User: What surface of the co-chaperonin GroES from Candidatus Zambryskibacteria does this antibody Fv cover?
Target: MKKIIPIGERVLVRPFTEEDLKSKKASSGIILPDSVSKEKSAQGKVLSVGETKKVKVGDTVVFSKYSYDEIEMDGEELYLIKEENILAIIK
Starting design: VH: QVQLQQPGAELVKPGASVKLSCKASGYTSTYGEFHWVKQRPGHGLEWIGEISLAYGSTNYNEKIQKKATLTADKSSSTAFMQLSSLTSEDSAVYYCARQKGFGFFDVWGAGTTVTVSS VL: DILLTQSPAILSVSPGERVSFSCRASQSEILLLHWYQQRTNGSPRLLIKYATELQSGIPSRFSGSGSGTDFTLSINSVESEDIANYYCQQGLGRQLTFGSGTKLEIK

Computed backbone of the complex, before any changes:
């Protein structure tokens, strides 16, 4: 089985679906500023990290939909994102 | 359709270790997270930690003394939890569960009852 | 580090009555709260996700509400099969937490 090992300050993220994001907004979760919402942010769970400073495995992160590389592995869509392009960690 | 299979019971002596298994069937994703939850008799649910089945990446409950080491075998779709240096405080039912969405558990195993007896 | 306190520890009601379960968070920050039912000798079962969204296959007599620090699970007409322990759980961040639990008894 192939494995993606993030290099440098990158993280491997499993993105949440649009349906999950809609459900989260309805429940009261995280409200992004309007300026971020204009670019349509995404969220996901961190599966693996390289040499990151703040982001850890298991974190939920918010990032811009223009700031990641898509990788398809075993029929699963994963995102590879530089830590500097992560907008927020949801604690 | 997705099911998590756990052995029913384990009897162990104080100071020993035990390795619990959680085998997923009907599961098509290799990148999901499996969680372990402890429940002592007459007590509530305590989150132990999680593991990514595909990567073996782990995240443990930072507020409890570490007793567990989580591992996974992707080829058999099985997650493992080894409990070490067992005491009577470790006698409990241990559940595995699958995470979906933002941190909810939609599939649970039947649990393994661990009894630590002298 | 979010502590979830459920009150009361035991609810005792008559069949057909409405019952409400309280879950209070120690922090008002971002909370994605879920609810579970656990019958005697059974595994937990997901009832409500994201505070208000009913899980597929769960009877419509169950509902969830609340936000911030105060969350409520309700059964609008309790049935005998609802005898169980009920747990809330927060699912955001790296450290997941279960509430203390409330036992439902039928008079």
């Amino acid at each position: 089985m192939k494995k993606i090992i993030p290099i440098g300050e990158r993280v491997l993220v499993r993105p949440f679906t649009e349906e999950d994001l809609k459900s989260k907004k309805a429940s009261s979760g995280i409200i992004l500023p309007d300026s971020v919402s204009k670019e349509k942010s995404a969220q996901g769970k961190v599966l693996s990290v390289g040499e990151t400073k703040k982001v850890k495995v298991g974190d939920t992160v918010v990032f811009s939909k223009y700031s990641y590389d898509e990788i398809e592995m075993d029929g699963e869509e994963l995102y590879l994102i530089k830590e500097e392009n992560i907008l927020a960690i949801i604690k | 359709q997705v099911q998590l299979q756990q052995p029913g019971a384990e009897l162990v002596k104080p100071g020993a270790s035990v390795k619990l298994s959680c085998k997923a069937s009907g599961y098509t994703s290799t990148y999901g997270e499996f969680h372990w939850v402890k429940q002592r008799p007459g007590h509530g649910l305590e989150w132990i930690g999680e593991i990514s089945l595909a990567y073996g990446s782990t995240n443990y409950n930072e507020k409890i003394q570490k007793k567990a080491t989580l591992t996974a075998d992707k080829s058999s779709s099985t997650a493992f939890m080894q409990l070490s240096s067992l005491t009577s405080e470790d006698s409990a039912v241990y559940y595995c569960a699958r995470q979906k969405g933002f941190g909810f558990f939609d599939v649970w195993g039947a649990g393994t009852t661990v009894t630590v007896s002298s | 580090d979010i502590l979830l306190t459920q009150s009361p520890a035991i609810l005792s009601v008559s069949p057909g009555e409405r019952v409400s379960f309280s879950c209070r968070a120690s922090q008002s920050e971002i909370l994605l709260l879920h609810w579970y039912q656990q019958r005697t000798n059974g595994s937990p079962r997901l009832l409500i996700k994201y505070a208000t969204e009913l899980q597929s296959g769960i009877p419509s007599r169950f509902s969830g509400s609340g936000s911030g620090t105060d969350f409520t699970l309700s059964i609008n007409s309790v049935e005998s099969e609802d005898i169980a322990n009920y747990y809330c759980q927060q699912g955001l961040g790296r450290q997941l937490t279960f509430g203390s639990g409330t036992k439902l008894e039928i008079k």

Model: The heavy chain covers strands bearing the target's Arg14, Lys45 and Leu47, while the light chain reaches the helical stretch around Lys24. Every structure and effect on binding here is a computational judgment, not a measurement. Numbering is sequential along each chain. Binder residues are marked heavy or light, and the rest are the target's.

User: What's the verdict on heavy p.Tyr31Glu with heavy p.Glu33Leu: tighter, looser or the same?

Model: Far looser, by prediction. In CDR-H1, heavy Tyr31 packs against Met73, Glu76 and Leu78, and heavy Glu33 forms a salt bridge with Arg14. The variant has no reliable pose, but a new carboxylate near Asp74 and Glu76 could plausibly be repelled.

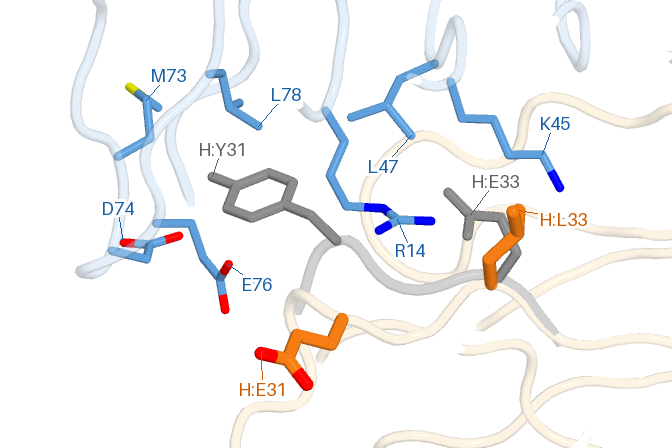
Heavy p.Tyr31Glu and p.Glu33Leu laid onto the earlier pose near Arg14 and Glu76, with old side chains gray, new ones orange and target residues blue. These views use one predicted model apiece and draw its polar contacts as dashes; the text follows the consensus of the predictions, so the two can differ.

User: With heavy p.Ser52Val, would the complex be more or less stable?

Model: More stable in the prediction, making this the best design so far. Heavy Ser52 in CDR-H2 only grazes Leu47, whereas valine packs against it, a natural hydrophobic pairing. Heavy Glu33 also gains a salt bridge with Lys45, though heavy Tyr31 loses its hydrogen bond to Asp74.

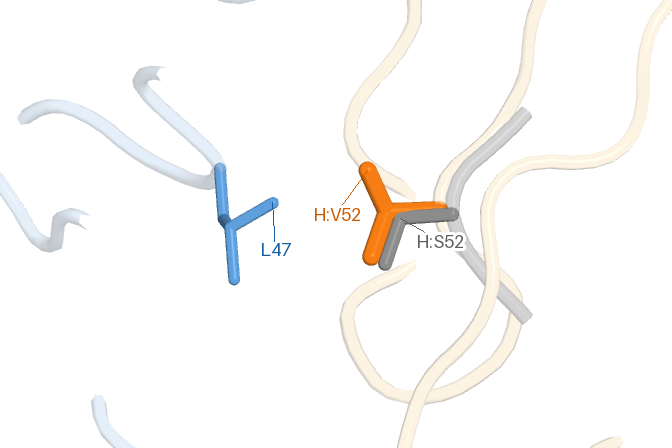
Heavy p.Ser52Val beside Leu47.

User: Would a variant with heavy p.Thr30Leu and heavy p.Ser57Arg bind less well than the best design so far?

Model: Yes, it is predicted to bind less well. Heavy Leu30 picks up packing on Met1, but heavy Arg57, while still against Val57, loses serine's hydrogen bond to the Leu47 backbone. Either replacement could be responsible, and neither is kept.

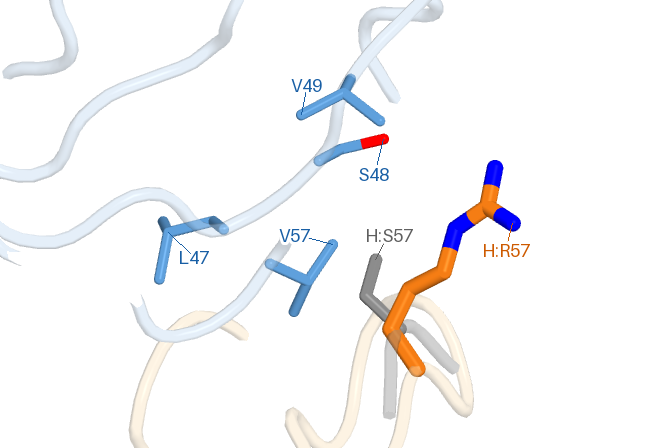
Heavy p.Ser57Arg near Leu47 and Val57.

User: Do heavy p.Tyr31Ile and heavy p.Glu33Leu leave binding intact?

Model: Yes, predicted binding is essentially untouched, so the design stays as it is. Heavy Ile31 extends tyrosine's packing on Leu78 to Leu47 and Glu76. Heavy Leu33 packs on Lys45 and Leu47 but gives up the salt bridges, so gains may offset losses. This suggests heavy Glu31 is the bigger problem in the first round.

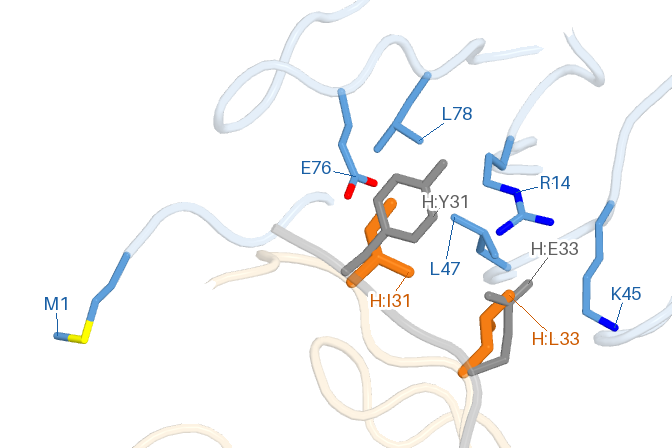
Heavy p.Tyr31Ile and p.Glu33Leu among Arg14, Lys45, Leu47 and Leu78.

User: What are heavy p.Ala54Asp and heavy p.Asn59Phe likely to do to binding?

Model: Likely diminish it greatly, and both are dropped. In CDR-H2, heavy Ala54 skims Met1 and Lys3, and heavy Asn59 skims Val57 and Gly58. The variant cannot be placed with confidence, so no new contacts explain the result.

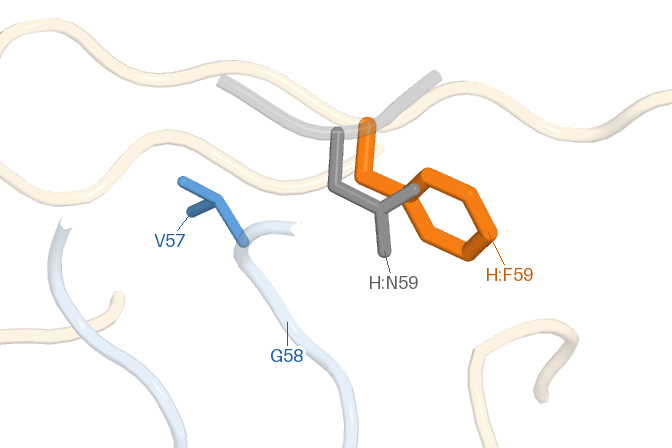
Heavy p.Asn59Phe near Val57 and Gly58.

User: Is binding tighter, looser or unchanged with heavy p.Gly101Tyr and light p.Tyr50Glu?

Model: Looser, as modelled, so neither stays. Heavy Tyr101 in CDR-H3 packs on Phe16, which glycine hardly reaches. Light Glu50 in CDR-L2 trades tyrosine's contacts with Ser23 and Ser27 for a salt bridge with Lys24. An exposed ion pair may be poor compensation for the ring, or heavy Tyr101 may crowd its loop.

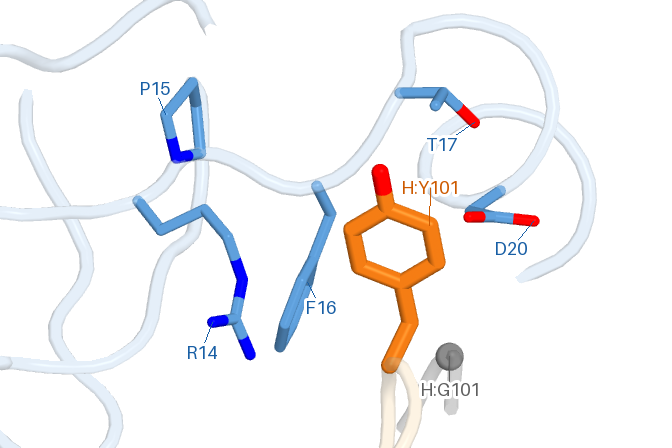
Heavy p.Gly101Tyr near Phe16 and Asp20.

User: Would heavy p.Ser57Gly make the complex more or less stable?

Model: About equally stable, by computation, and serine stays. Glycine loses the hydrogen bond to the Leu47 backbone and most contact with Val57. That bond seems dispensable, so the earlier setback with heavy Arg57 may reflect bulk, charge or the accompanying replacement.

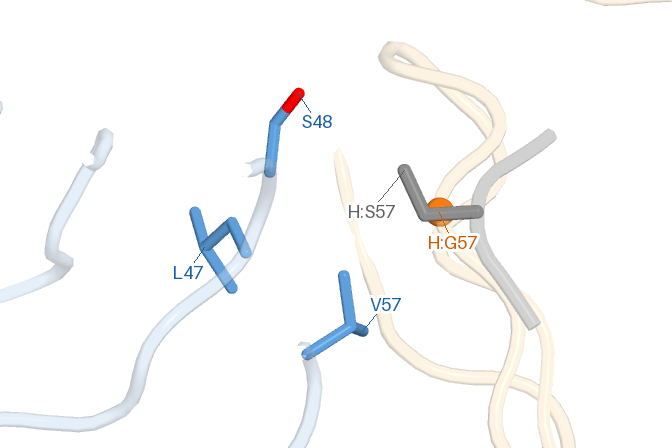
Heavy p.Ser57Gly near Leu47 and Val57.

User: Would heavy p.Tyr55Trp with heavy p.Gly101Ala bind less well?

Model: No, it is expected to bind about as well, and neither is adopted. Heavy Tyr55 lies against Lys3, Ile4, Leu12 and Leu47. Tryptophan trades Leu47 for Ser48 and Leu78 and hydrogen-bonds to the Ile4 backbone, while heavy Ala101 packs on Asp20. This largely hydrophobic patch apparently accepts a bigger ring without clearly rewarding it.

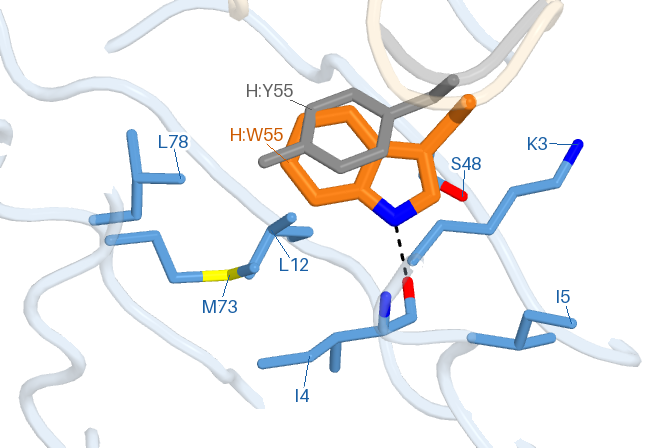
Heavy p.Tyr55Trp among Lys3, Ile4, Leu12 and Leu78.

User: Does binding survive heavy p.Tyr55Phe and heavy p.Ser57Thr?

Model: Yes, and it is predicted to improve, giving a new best design so far. Heavy Phe55 stays against Lys3, Leu12 and Leu47 without a hydroxyl to bury. Heavy Thr57 keeps the bond to the Leu47 backbone and adds packing on Ser48. Both plausibly suit this nonpolar area, but the credit cannot be divided.

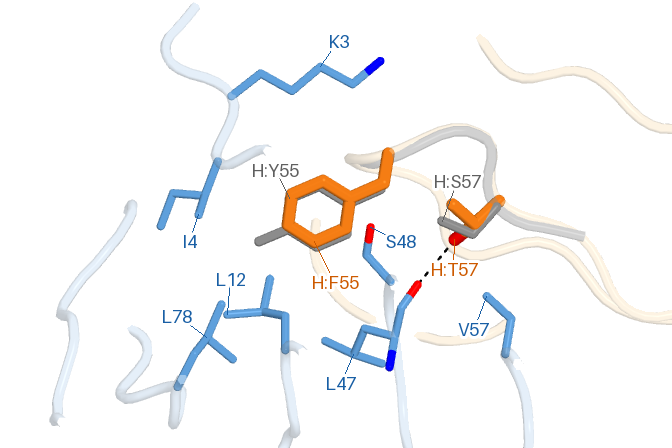
Heavy p.Tyr55Phe and p.Ser57Thr around Leu12, Leu47 and Ser48.

User: What is the likely effect of heavy p.Gln99Glu with heavy p.Phe104Tyr?

Model: They likely enhance binding, and both carry forward. In CDR-H3, heavy Gln99 hydrogen-bonds to Lys45, whereas glutamate forms salt bridges with it and Arg14. Heavy Tyr104 just brushes Asp20, where phenylalanine has no lasting contact. Charge pairing is the likelier cause, though it is not tested alone.

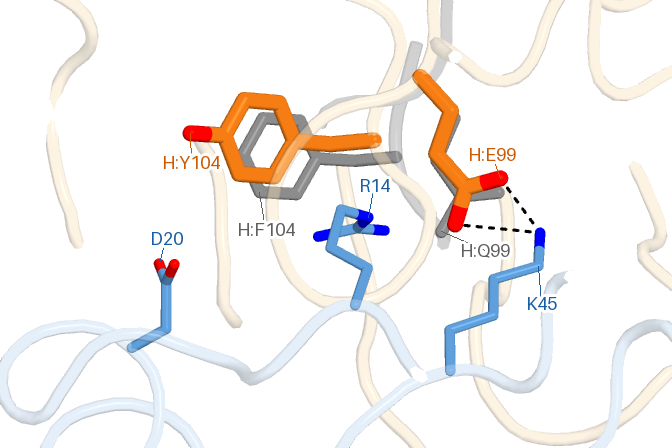
Heavy p.Gln99Glu and p.Phe104Tyr near Arg14, Asp20 and Lys45.

User: Your verdict on light p.Leu32Phe with light p.Gly93Thr?

Model: Predicted binding is about the same, so neither is kept. Light Phe32 in CDR-L1 rests on Lys24 just as leucine does. In CDR-L3, light Thr93 packs on Lys91, which glycine only skims, and light Leu92 gains contact with Thr60, all without net benefit.

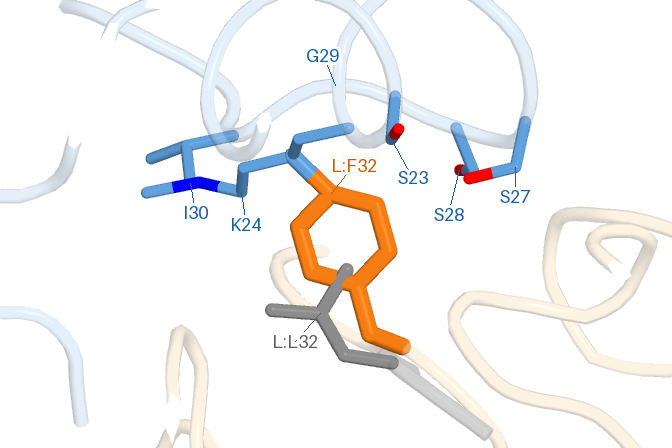
Light p.Leu32Phe near Lys24, Ser27 and Ser28.

User: If heavy p.Asn59Thr and light p.Tyr50Gln go in, is the complex more or less stable?

Model: Much less stable, as computed, and both are discarded. Heavy Thr59 remains as marginal as asparagine. Light Gln50 loses tyrosine's hydrogen bond to Asp20 and its packing on Asp20 and Ser23, and light Leu32 slips off Lys24. The lost ring is the stronger suspect, since it appears to brace the light chain against this helix.

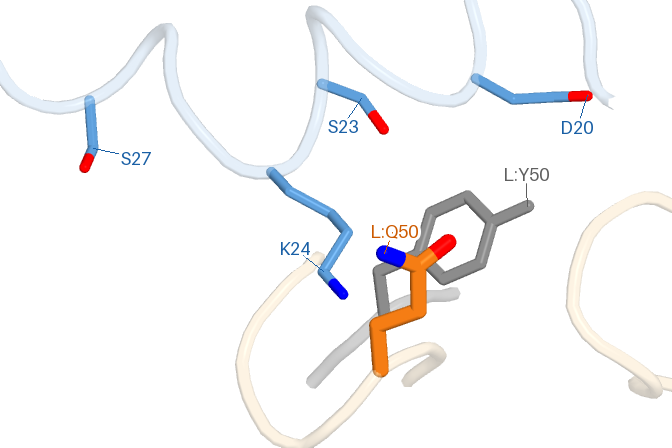
Light p.Tyr50Gln near Asp20, Ser23 and Lys24.

User: Would heavy p.Tyr31Ile with light p.Leu31Ile bind less well than the best design so far?

Model: No, it is predicted to bind better and takes that place. Heavy Ile31 trades tyrosine's Leu47 contact for Met73 and keeps packing on Glu76 and Leu78, while heavy Ser29 takes over hydrogen bonding to Glu76. Light Ile31, like leucine, hardly meets Ser27. A compact hydrophobe beside Met73 probably helps, this time with heavy Glu33 retained.

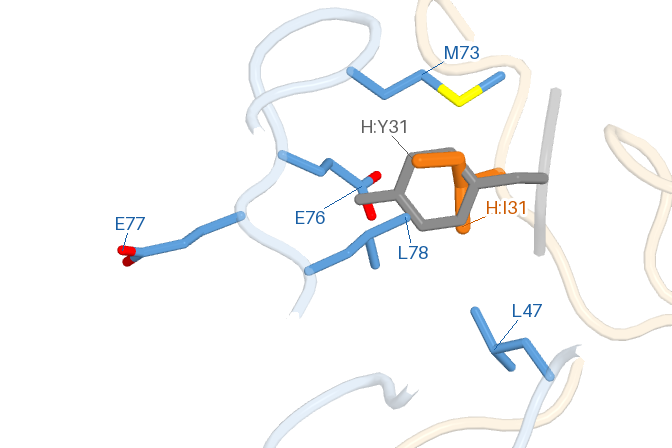
Heavy p.Tyr31Ile among Met73, Glu76 and Leu78.

User: Do heavy p.Ala54Gly and heavy p.Gly101Asn leave binding intact?

Model: No, they impair predicted binding and are dropped. Heavy Gly54 loses alanine's faint contact with Met73. Heavy Gly101 bonds to Arg14 through its backbone, while asparagine bonds to Arg14 and Asp20 and packs on Phe16. However, heavy Glu99 loses its salt bridge with Arg14, so the new contacts may displace a more valuable one.

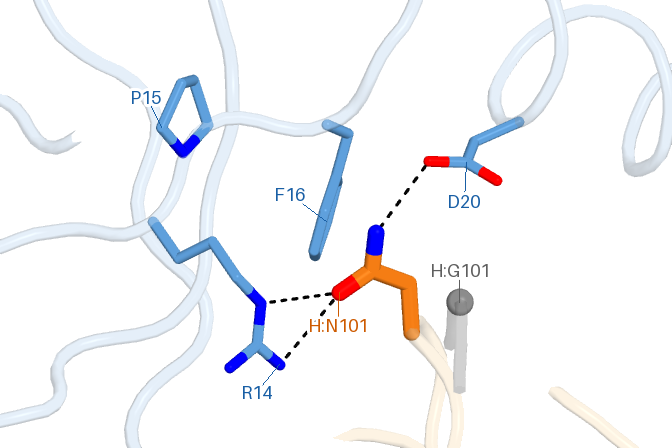
Heavy p.Gly101Asn near Arg14, Phe16 and Asp20.

User: What is light p.Leu32Phe alone likely to do?

Model: Likely diminish binding, so leucine stays. Either side chain packs on Lys24, but light Leu92 now loses its packing on Thr60. Light Thr93 may mask that cost in the earlier pairing, although the background differs too.

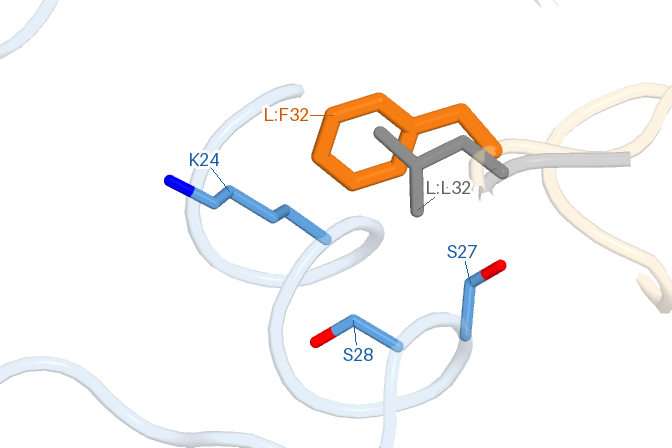
Light p.Leu32Phe beside Lys24.

User: Tighter, looser or the same with heavy p.Thr30Tyr and heavy p.Thr57Leu?

Model: Far looser in the prediction, and neither is kept. Heavy Tyr30 gains packing on Met1 but loses threonine's hydrogen bond to Asp74. Heavy Leu57 still packs on Ser48 and Val57 but loses the bond to the Leu47 backbone. Since glycine is tolerated there, bulk or the change at heavy position 30 seems a likelier cause than that bond alone.

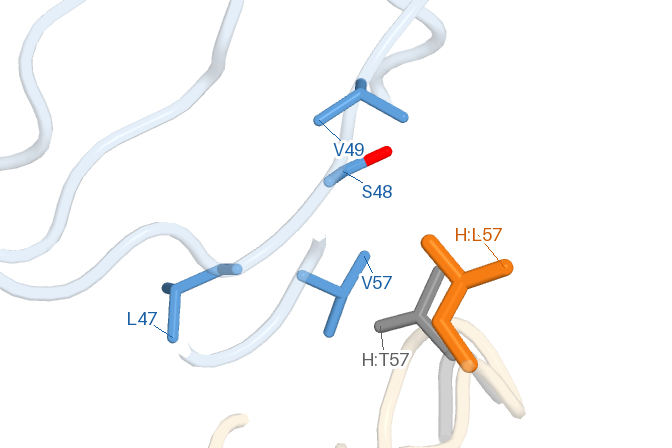
Heavy p.Thr57Leu near Leu47, Ser48 and Val57.

User: Which design is best overall?

Model: The one carrying heavy p.Tyr31Ile, p.Ser52Val, p.Tyr55Phe, p.Ser57Thr, p.Gln99Glu and p.Phe104Tyr, plus light p.Leu31Ile. It is predicted to bind far better than the start, with a confidently modelled interface.
Final design: VH: QVQLQQPGAELVKPGASVKLSCKASGYTSTIGEFHWVKQRPGHGLEWIGEIVLAFGTTNYNEKIQKKATLTADKSSSTAFMQLSSLTSEDSAVYYCAREKGFGYFDVWGAGTTVTVSS VL: DILLTQSPAILSVSPGERVSFSCRASQSEIILLHWYQQRTNGSPRLLIKYATELQSGIPSRFSGSGSGTDFTLSINSVESEDIANYYCQQGLGRQLTFGSGTKLEIK

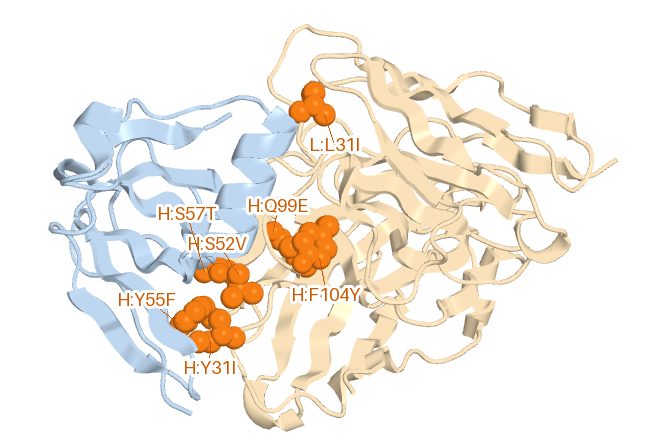
The whole final complex, with the target pale blue, the binder pale orange and side chains that differ from the start as orange spheres.

User: What does this target want from a binder?

Model: The predictions favor acids at heavy 33, 50 and 99, facing the basic Arg14 and Lys45. Beside them, they favor hydrophobic side chains: heavy Val52 on Leu47, heavy Phe55 across Leu12 and Leu47, and heavy Ile31 on Met73 and Leu78. Small hydroxyl-bearing residues suit heavy 30 and 57. At the helix, light Tyr50 and light Leu32 are worth keeping, alongside heavy Phe102, which packs there but is never varied.

They disfavor phenylalanine alone at light 32. Less certainly, because these replacements come in pairs, they argue against an acid at heavy 31, bulk at heavy 30 and 57, anything larger than alanine at heavy 101, changes at heavy 54 and 59, and losing the ring at light 50.